# Substitutions in an antibody Fv modelled against peptide deformylase

Target sequence: MIKKICLLGDPRLYEVSKEVKQEETEQMKVLQQDLHDTMMEYRRVHHAGRAIAAPQIGVRKRVLYMNTGQPVLFINPVLEFPDMEKMEVLDDCMSFPGLRVWVERYGRCRIHYRDLDWKEYSMELEGDLAELLQHEYDHLDGILATMRARDSRSFVMTDE

Starting Fv: VH: EVQLVESGGGLVQPGGSLRLSCAASGYLIYFQGTHWVRQAPGKGLEWVGMIIPFNDKIRFNPNFKDRFTISADTSKNTAYLQMNSLRAEDTAVYYCATRGVASEAFDYWGQGTLVTVSS VL: DIQMTQSPSSLSASVGDRVTITCKSSQSLYSKKRNKNALAWYQQKPGKAPKLLIYWADKLESGVPSRFSGSGSGTDFTLTISSLQPEDFATYYCQQYLELPFTFGQGTKVEIK

Predicted complex (target, then binder):
Amino acid sequence: MIKKICLLGDPRLYEVSKEVKQEETEQMKVLQQDLHDTMMEYRRVHHAGRAIAAPQIGVRKRVLYMNTGQPVLFINPVLEFPDMEKMEVLDDCMSFPGLRVWVERYGRCRIHYRDLDWKEYSMELEGDLAELLQHEYDHLDGILATMRARDSRSFVMTDE
Amino acid sequence: EVQLVESGGGLVQPGGSLRLSCAASGYLIYFQGTHWVRQAPGKGLEWVGMIIPFNDKIRFNPNFKDRFTISADTSKNTAYLQMNSLRAEDTAVYYCATRGVASEAFDYWGQGTLVTVSS
Amino acid sequence: DIQMTQSPSSLSASVGDRVTITCKSSQSLYSKKRNKNALAWYQQKPGKAPKLLIYWADKLESGVPSRFSGSGSGTDFTLTISSLQPEDFATYYCQQYLELPFTFGQGTKVEIK
Repeated sequence: MIKKICLLGDPRLYEVSKEVKQEETEQMKVLQQDLHDTMMEYRRVHHAGRAIAAPQIGVRKRVLYMNTGQPVLFINPVLEFPDMEKMEVLDDCMSFPGLRVWVERYGRCRIHYRDLDWKEYSMELEGDLAELLQHEYDHLDGILATMRARDSRSFVMTDE
Repeated sequence: EVQLVESGGGLVQPGGSLRLSCAASGYLIYFQGTHWVRQAPGKGLEWVGMIIPFNDKIRFNPNFKDRFTISADTSKNTAYLQMNSLRAEDTAVYYCATRGVASEAFDYWGQGTLVTVSS
Repeated sequence: DIQMTQSPSSLSASVGDRVTITCKSSQSLYSKKRNKNALAWYQQKPGKAPKLLIYWADKLESGVPSRFSGSGSGTDFTLTISSLQPEDFATYYCQQYLELPFTFGQGTKVEIK
């Protein structure tokens, strides 16, 4: 089902999400469909959106959904950073359409997560994908890209 | 846990063809590249090529480009090495491997599959 | 292509010996992007896949004993085993991963005396 996206200023975006328990995996199938449908509708309208976090549709669970050509559901993800090397990126978000923010992100990450069968996965990511997953992971801790701005001059409006 | 398992090795005549498989588990090959490395009996290691499906990145060692192709079936989380016009010097153990993000080296290897090209 | 030359081709040593293997590249392995040298060391035992020991020239891979160490920069690199153990008898390879095609040294076989 297509769900309403929580926009910048919605207090639910600042809450810390809870871990999924193994016995909740059937409920996570419904959540995956909602995240998929919501993200794909956003993509249809805005020609953007490769990932979405559960709290962006008002669900306080540590779940991410990504689809860059292959759908991935991340249950209880954990990020690791192999080094402190950073890159500057102009970050955007479904929760603040038309606004972009200059932030620093780590250039490389490792993500650990479970799928719907509770199987464990680990992926080694860099560059654009590492940035993407750091952005989405932050939502699980109630952190928006606007809170990671370099300074008060780091905000950029775009036309839509 | 991350695992890679090669299969499809065997005996083949010169001029023949063979397709090797690399079945991955514990990660998704769509996002994390698959590399092929070979080792002739009693010899060193030679990088063959690689694929990263999500950005259509395919690269070959120039020595193999015209005879070998690399592909992936992401629904099976499996990469393939198609070898054509095989020669005796292609006799080797063929490994698949993937790079770690911290090392950017080959953290994970399969067990290898033996290809023997002989008449 | 970057050529990798190892020395020696083989060596014999006793348990407890300090072993040094050298690797020379035909051009600098320094990565400006990473500010590190893109050089790895692998151990391989008969019938087994290579095992990563050292990456970025001097970083020890997790789970590898501390008797292994790497050093060097630019074109000259060294793998050192400070006190050789029975399980260390194997062939060792260096590898550059600065640019494609990735290339390996010809290997150094370490045998028990």

The site on peptide deformylase centred on target strand residues E120–E126. Around them lay a hydrophobic patch (M66, V72, M123 and helical L129), the T68–Q70 loop, P82, R108 and R110. The Fv approached mainly through CDR-H1 and CDR-H3.

All structures and binding effects were model predictions, and experiments might show otherwise. Numbering runs sequentially along each chain. Each variant was built on, and compared with, the best design so far, termed the incumbent.

## VH F31I

The first variant changed F to I at VH position 31, whose CDR-H1 ring lay against target M66, V72, M123 and L129. The binder ended up with far worse predicted binding and could not be placed reliably. Isoleucine is hydrophobic but probably lacked the reach and flat surface to span this patch.

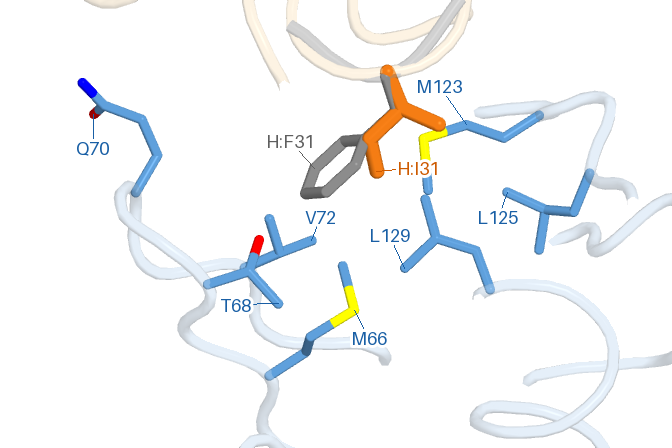
VH F31I beside target M66, V72, M123 and L129, with the old side chain gray, the new one orange and target residues blue. In every panel, a dashed line is a polar contact in that particular model; the text goes by what most predictions agree on, which may be fewer bonds.

## VH Y30Q and V101R

Y to Q at VH position 30 was paired with V to R at VH position 101, in CDR-H3. The tyrosine had rested on target G69 and Q70. The valine had touched target P82, R108 and E124, with a backbone hydrogen bond to E124. Carrying both, the binder was severely impaired in modelled binding, and its position was uncertain. Losing a ring or adding a bulky cation near target arginines could each have contributed.

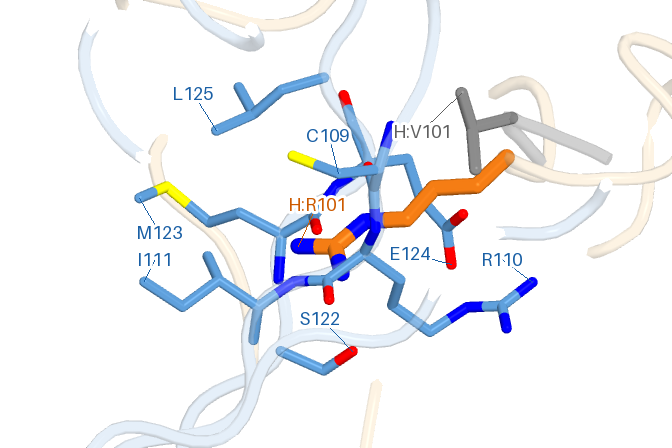
VH V101R, laid onto the earlier design's pose, near target R110 and S122–L125.

## VH F31V

F to V at VH position 31 replaced the ring on the target's hydrophobic patch. The target was predicted to be held much more weakly, and no dependable complex emerged. As with isoleucine, a short, branched side chain appeared unable to stand in for phenylalanine.

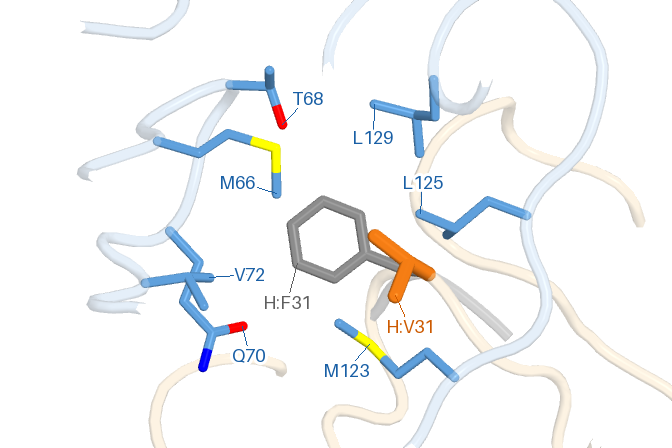
VH F31V with target M66, V72, M123, L125 and L129.

## VL R34E

R to E at VL position 34 reversed a charge in CDR-L1. The arginine had formed salt bridges with target E85 and E126 while lying against the like-charged target R108. Computed binding deteriorated sharply, leaving the docking unresolved. Repulsion from the target glutamates probably outweighed any attraction to R108.

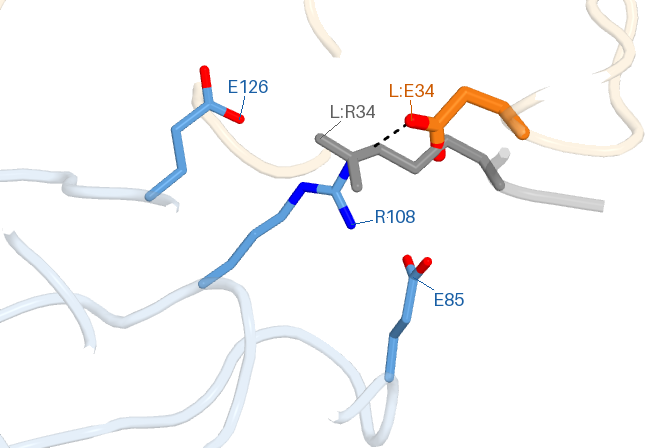
VL R34E with target E85, R108 and E126.

## VH Y30N and F31A

This variant combined Y to N at VH position 30 with F to A at VH position 31, removing the rings on the target's G69–Q70 loop and hydrophobic patch. The result was a large predicted loss of binding, without a trustworthy pose. This fitted the earlier substitutions at position 31, although the individual effects were not separable.

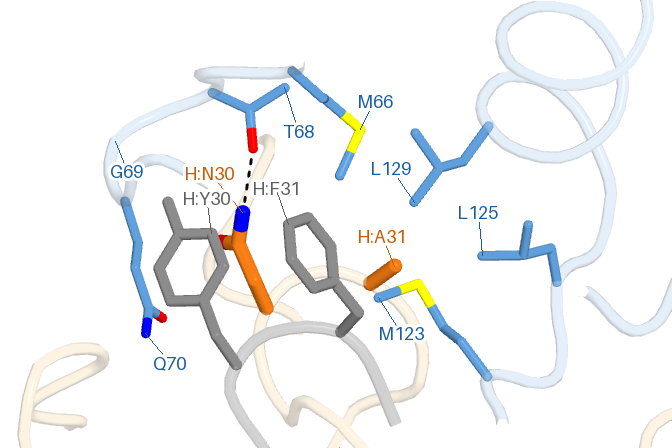
VH Y30N and F31A near target M66, G69, Q70, M123 and L129.

## VH G26Y and Q32T

G to Y at VH position 26 accompanied Q to T at VH position 32. The glycine had hydrogen-bonded, backbone to backbone, with target S122; the glutamine had lain against target E124 and bonded to its backbone. The binder ended up binding worse in the model. VH Y26 kept the S122 bond, but VH T32 made no lasting contact and VH L28 left target M123. Looser CDR-H1 packing was a plausible cause, attributable to neither substitution alone.

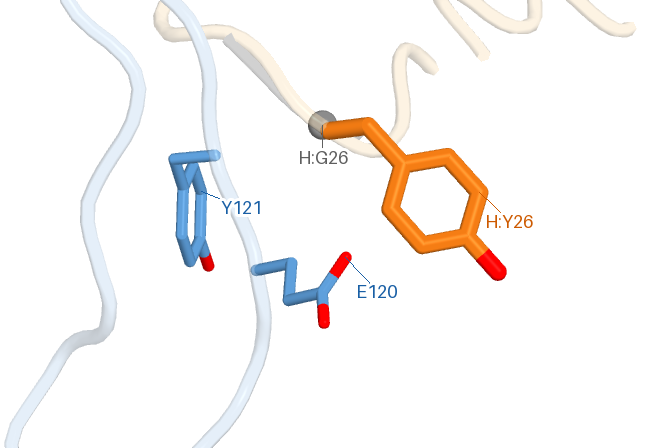
VH G26Y beside target E120 and Y121.

## VL E61Q

E to Q at VL position 61 neutralized a CDR-L2 residue that had no stable contact with the target. Carrying it, the binder improved in predicted binding and became the incumbent. The glutamine also stayed clear of the target, so contacts did not explain the gain. Reduced long-range repulsion from an acidic site was one possibility.

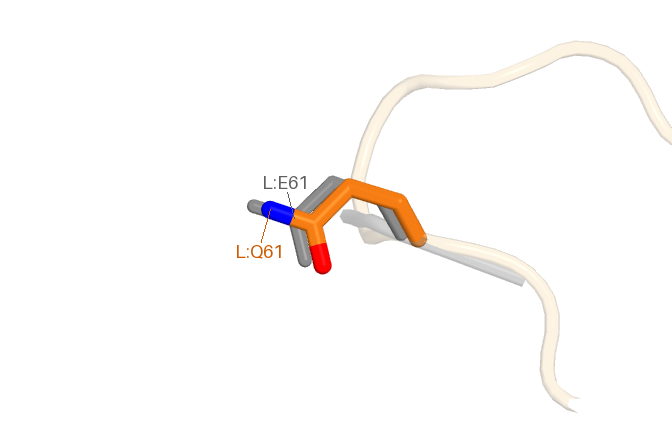
VL E61Q, with no target residue close enough to be drawn.

## VH V101T

V to T at VH position 101 put a hydroxyl on the side chain touching target P82, R108 and E124. The modelled hold on the target weakened. Threonine kept the backbone bond to E124, added hydrogen bonds to R108 and E124, and packed against E124 and L125 rather than P82. VH E104 also gained a salt bridge with target R108. These polar gains may not have repaid the cost of stripping water from the hydroxyl.

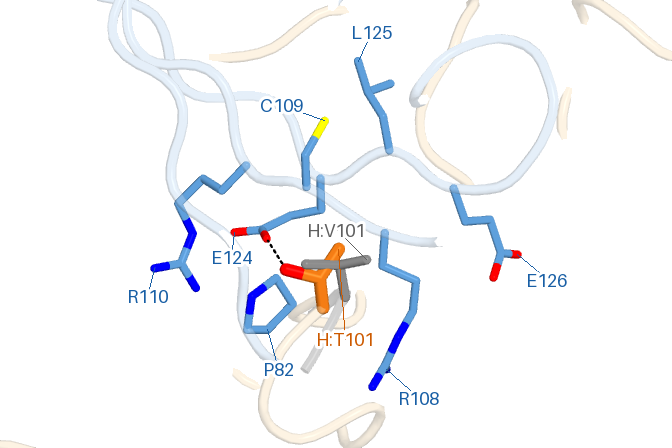
VH V101T with target P82, R108, E124, L125 and E126.

## VH F54Q

F to Q at VH position 54 replaced a CDR-H2 ring resting on target L129. Predicted binding persisted essentially unchanged, and the incumbent was retained. Glutamine only grazed L129. The bond from VH Q32 to the target E124 backbone and the salt bridge from VL R34 to target E85 also disappeared, suggesting that these interactions, like the ring, were dispensable.

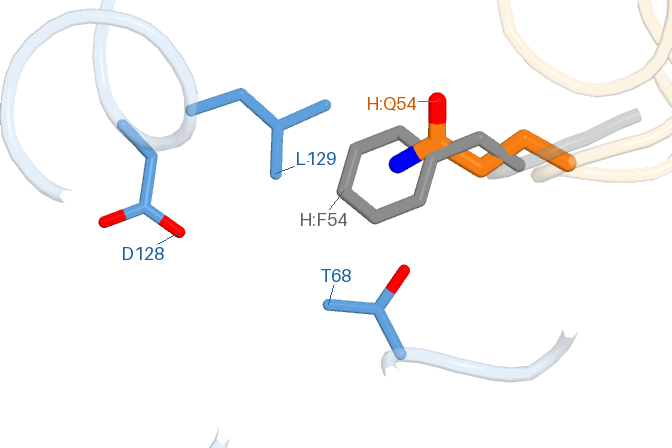
VH F54Q near target T68, D128 and L129.

## VH Y30Q

Y to Q at VH position 30, now made alone, removed the ring lying on target G69 and Q70. The result was a large loss of computed binding, with no reliable placement. This substitution was therefore damaging even without VH V101R. A flat ring probably covered the exposed loop backbone better than a flexible amide could.

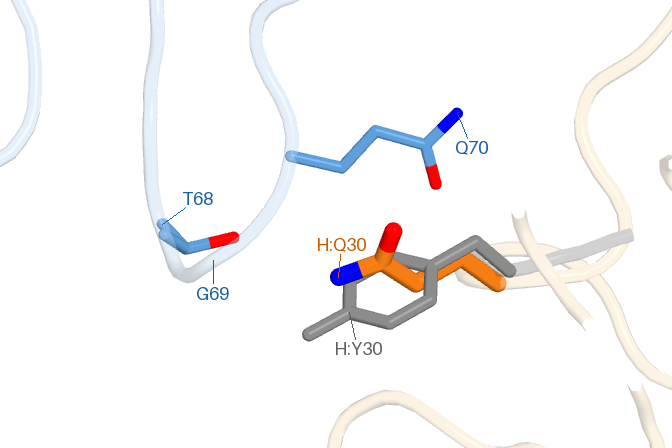
VH Y30Q beside target T68, G69 and Q70.

## VL R34Y

R to Y at VL position 34 removed the cation that bridged target E85 and E126 near R108. The binder ended up with worse predicted binding. Tyrosine lay against R108 but offered no salt bridge. Together with the larger loss for glutamate, this suggested that the target's acidic groups set the preference here.

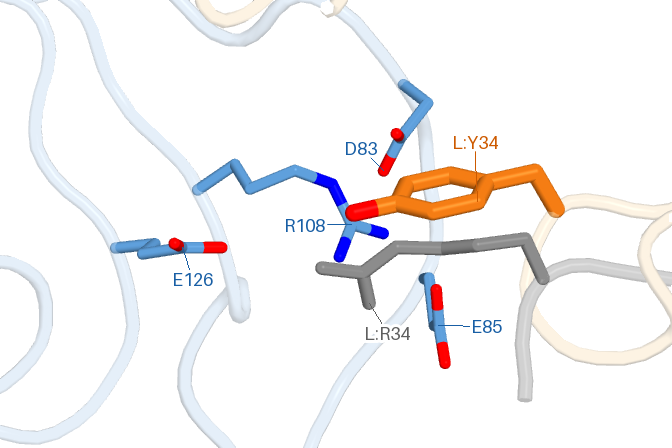
VL R34Y with target D83, E85, R108 and E126.

## VH G100W

G to W at VH position 100 enlarged a CDR-H3 residue that had only brushed target E124. Carrying tryptophan, the binder improved in modelled binding and became the incumbent.

The indole covered target R110, S122, M123 and E124. VH V101 gained contact with target E126, and VH A102 a backbone hydrogen bond to target E124. Filling this space apparently outweighed the loss of VH Q32 packing against E124 and of the VL R34 salt bridge to target E85.

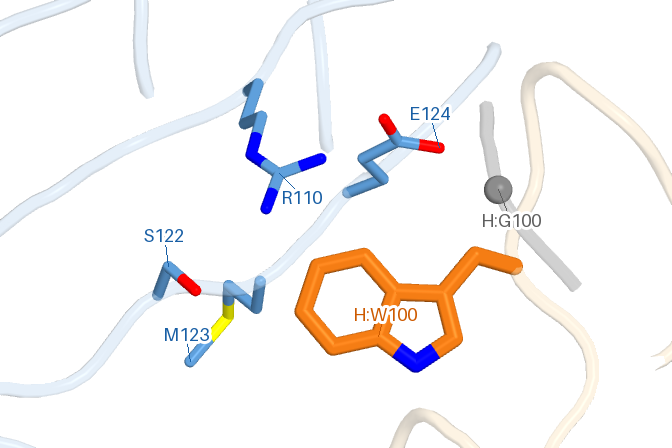
VH G100W with target R110, S122, M123 and E124.

## VH V101T alongside W100

V to T at VH position 101 was repeated on the new incumbent, where valine touched target R108, E124, L125 and E126. The target was again predicted to be held more weakly. Threonine added hydrogen bonds to R108 and E124 but no longer packed against R108. Since the two side chains are similar in shape, the repeated loss pointed to a preference for a nonpolar one.

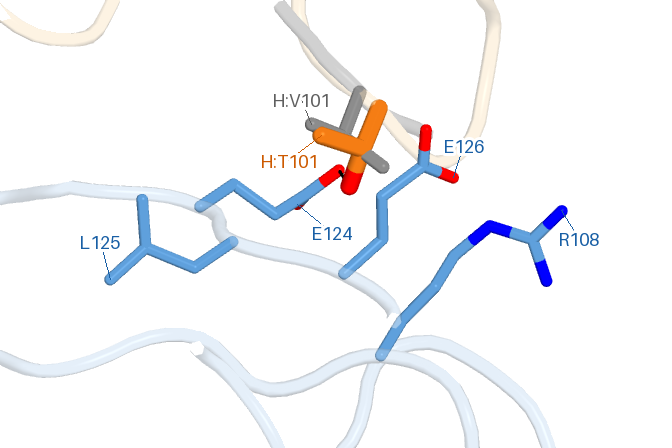
VH V101T with target R108, E124, L125 and E126.

## VH G26S and F54Q

G to S at VH position 26, whose backbone bonded to target S122, was combined with F to Q at VH position 54, whose ring touched target L129. Computed binding improved, and both substitutions entered the incumbent.

Serine preserved the S122 bond and glutamine scarcely reached L129, so the contacts offered no explanation. The earlier neutral result for F54Q hinted at a role for serine, perhaps in restraining the loop, but it came from a different background and serine was never tested alone.

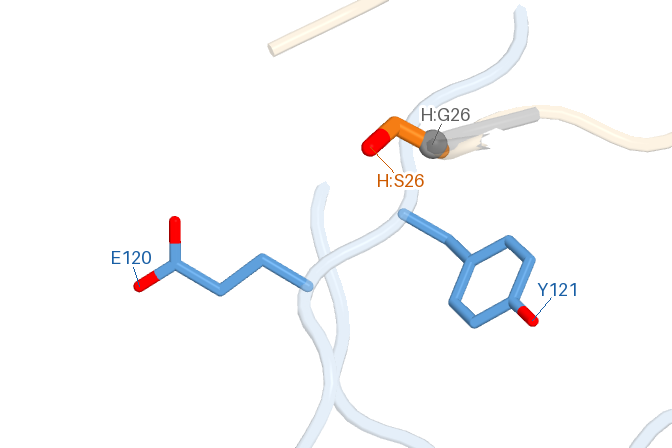
VH G26S beside target E120 and Y121.

## VH Y27T

Y to T at VH position 27 replaced a CDR-H1 ring in only marginal contact with target Y121 and S122. The result was a large predicted loss of binding, and the Fv could not be positioned with confidence. Such slight contacts did not account for this; the tyrosine may have supported the loop presenting VH Y30 and F31.

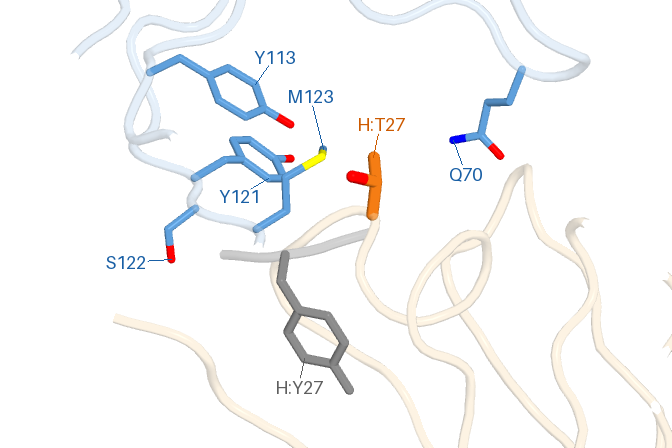
VH Y27T, laid onto the earlier design's pose, near target Y113, Y121, S122 and M123.

## VH Y27Q and VL R34H

Y to Q at VH position 27, which skimmed target Y121 and S122, was paired with R to H at VL position 34, which formed a salt bridge with target E126 near R108. The binder ended up binding far worse in the model, with no settled orientation. Either substitution could have contributed, since the ring was again lost and histidine is short and mostly uncharged.

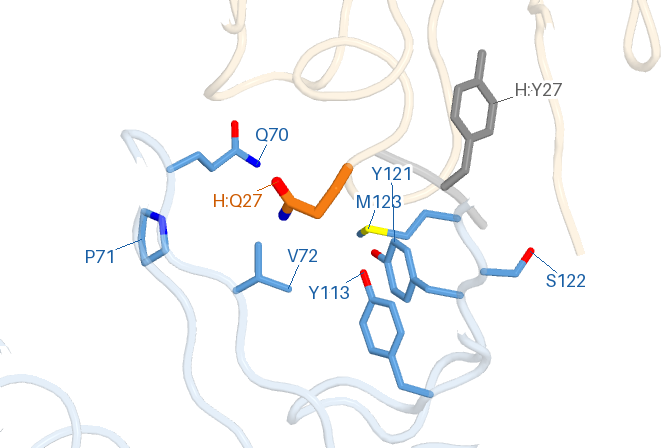
VH Y27Q, laid onto the earlier design's pose, near target V72, Y113, Y121 and S122.

## VH W100Y

W to Y at VH position 100 shrank the ring system covering target R110, S122, M123 and E124. Carrying tyrosine, the binder was impaired in predicted binding. Contact with R110 and E124 remained, but contact with S122 and M123 was lost, and VH Q32 also left target M123. The indole's breadth seemed to matter beyond aromaticity alone.

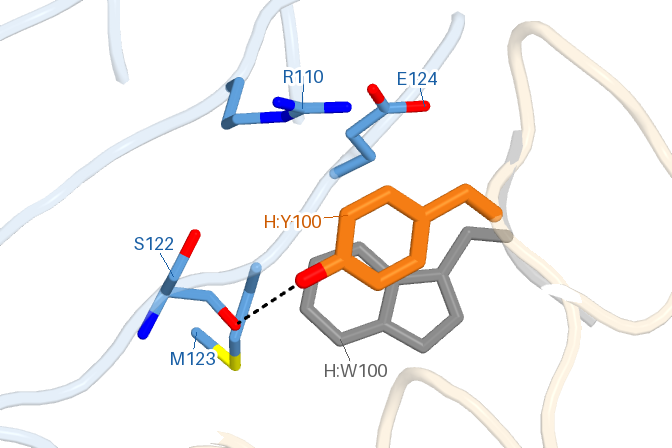
VH W100Y with target R110, S122, M123 and E124.

## The resulting design and the site's preferences

The best design carried VH G26S, F54Q and G100W with VL E61Q. Its interface was confidently modelled, and its predicted binding was far better than that of the starting Fv.

Final Fv: VH: EVQLVESGGGLVQPGGSLRLSCAASSYLIYFQGTHWVRQAPGKGLEWVGMIIPQNDKIRFNPNFKDRFTISADTSKNTAYLQMNSLRAEDTAVYYCATRWVASEAFDYWGQGTLVTVSS VL: DIQMTQSPSSLSASVGDRVTITCKSSQSLYSKKRNKNALAWYQQKPGKAPKLLIYWADKLQSGVPSRFSGSGSGTDFTLTISSLQPEDFATYYCQQYLELPFTFGQGTKVEIK

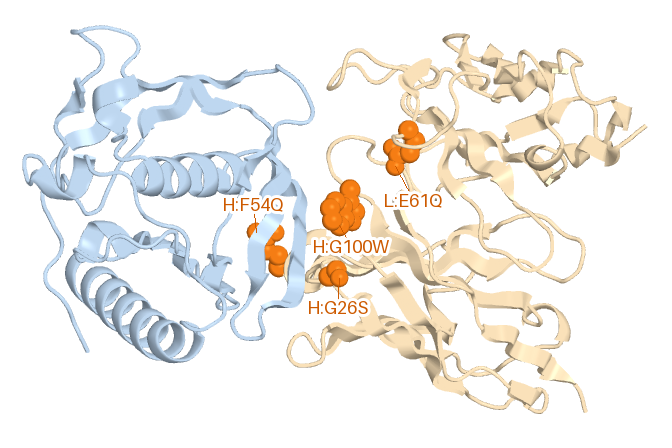
The whole final complex, with the target pale blue, the binder pale orange and side chains that differ from the start as orange spheres.

The predictions favored broad aromatic coverage of this site: VH F31 on the target's hydrophobic patch, VH Y30 on its G69–Q70 loop, and VH W100 across target R110 and S122–E124. They also favored keeping VH Y27 despite its sparse contacts, nonpolar valine at VH 101, and arginine at VL 34 facing target E126. Backbone hydrogen bonds from VH 26, 101 and 102 tied the Fv to the target strand. VH 54 needed no ring, and glutamine was preferred to glutamate at VL 61.

The predictions argued against small or polar replacements for the CDR-H1 rings at VH 27, 30 and 31, a smaller ring at VH 100, removal or reversal of the charge at VL 34, and trading nonpolar packing at VH 101 for extra hydrogen bonds.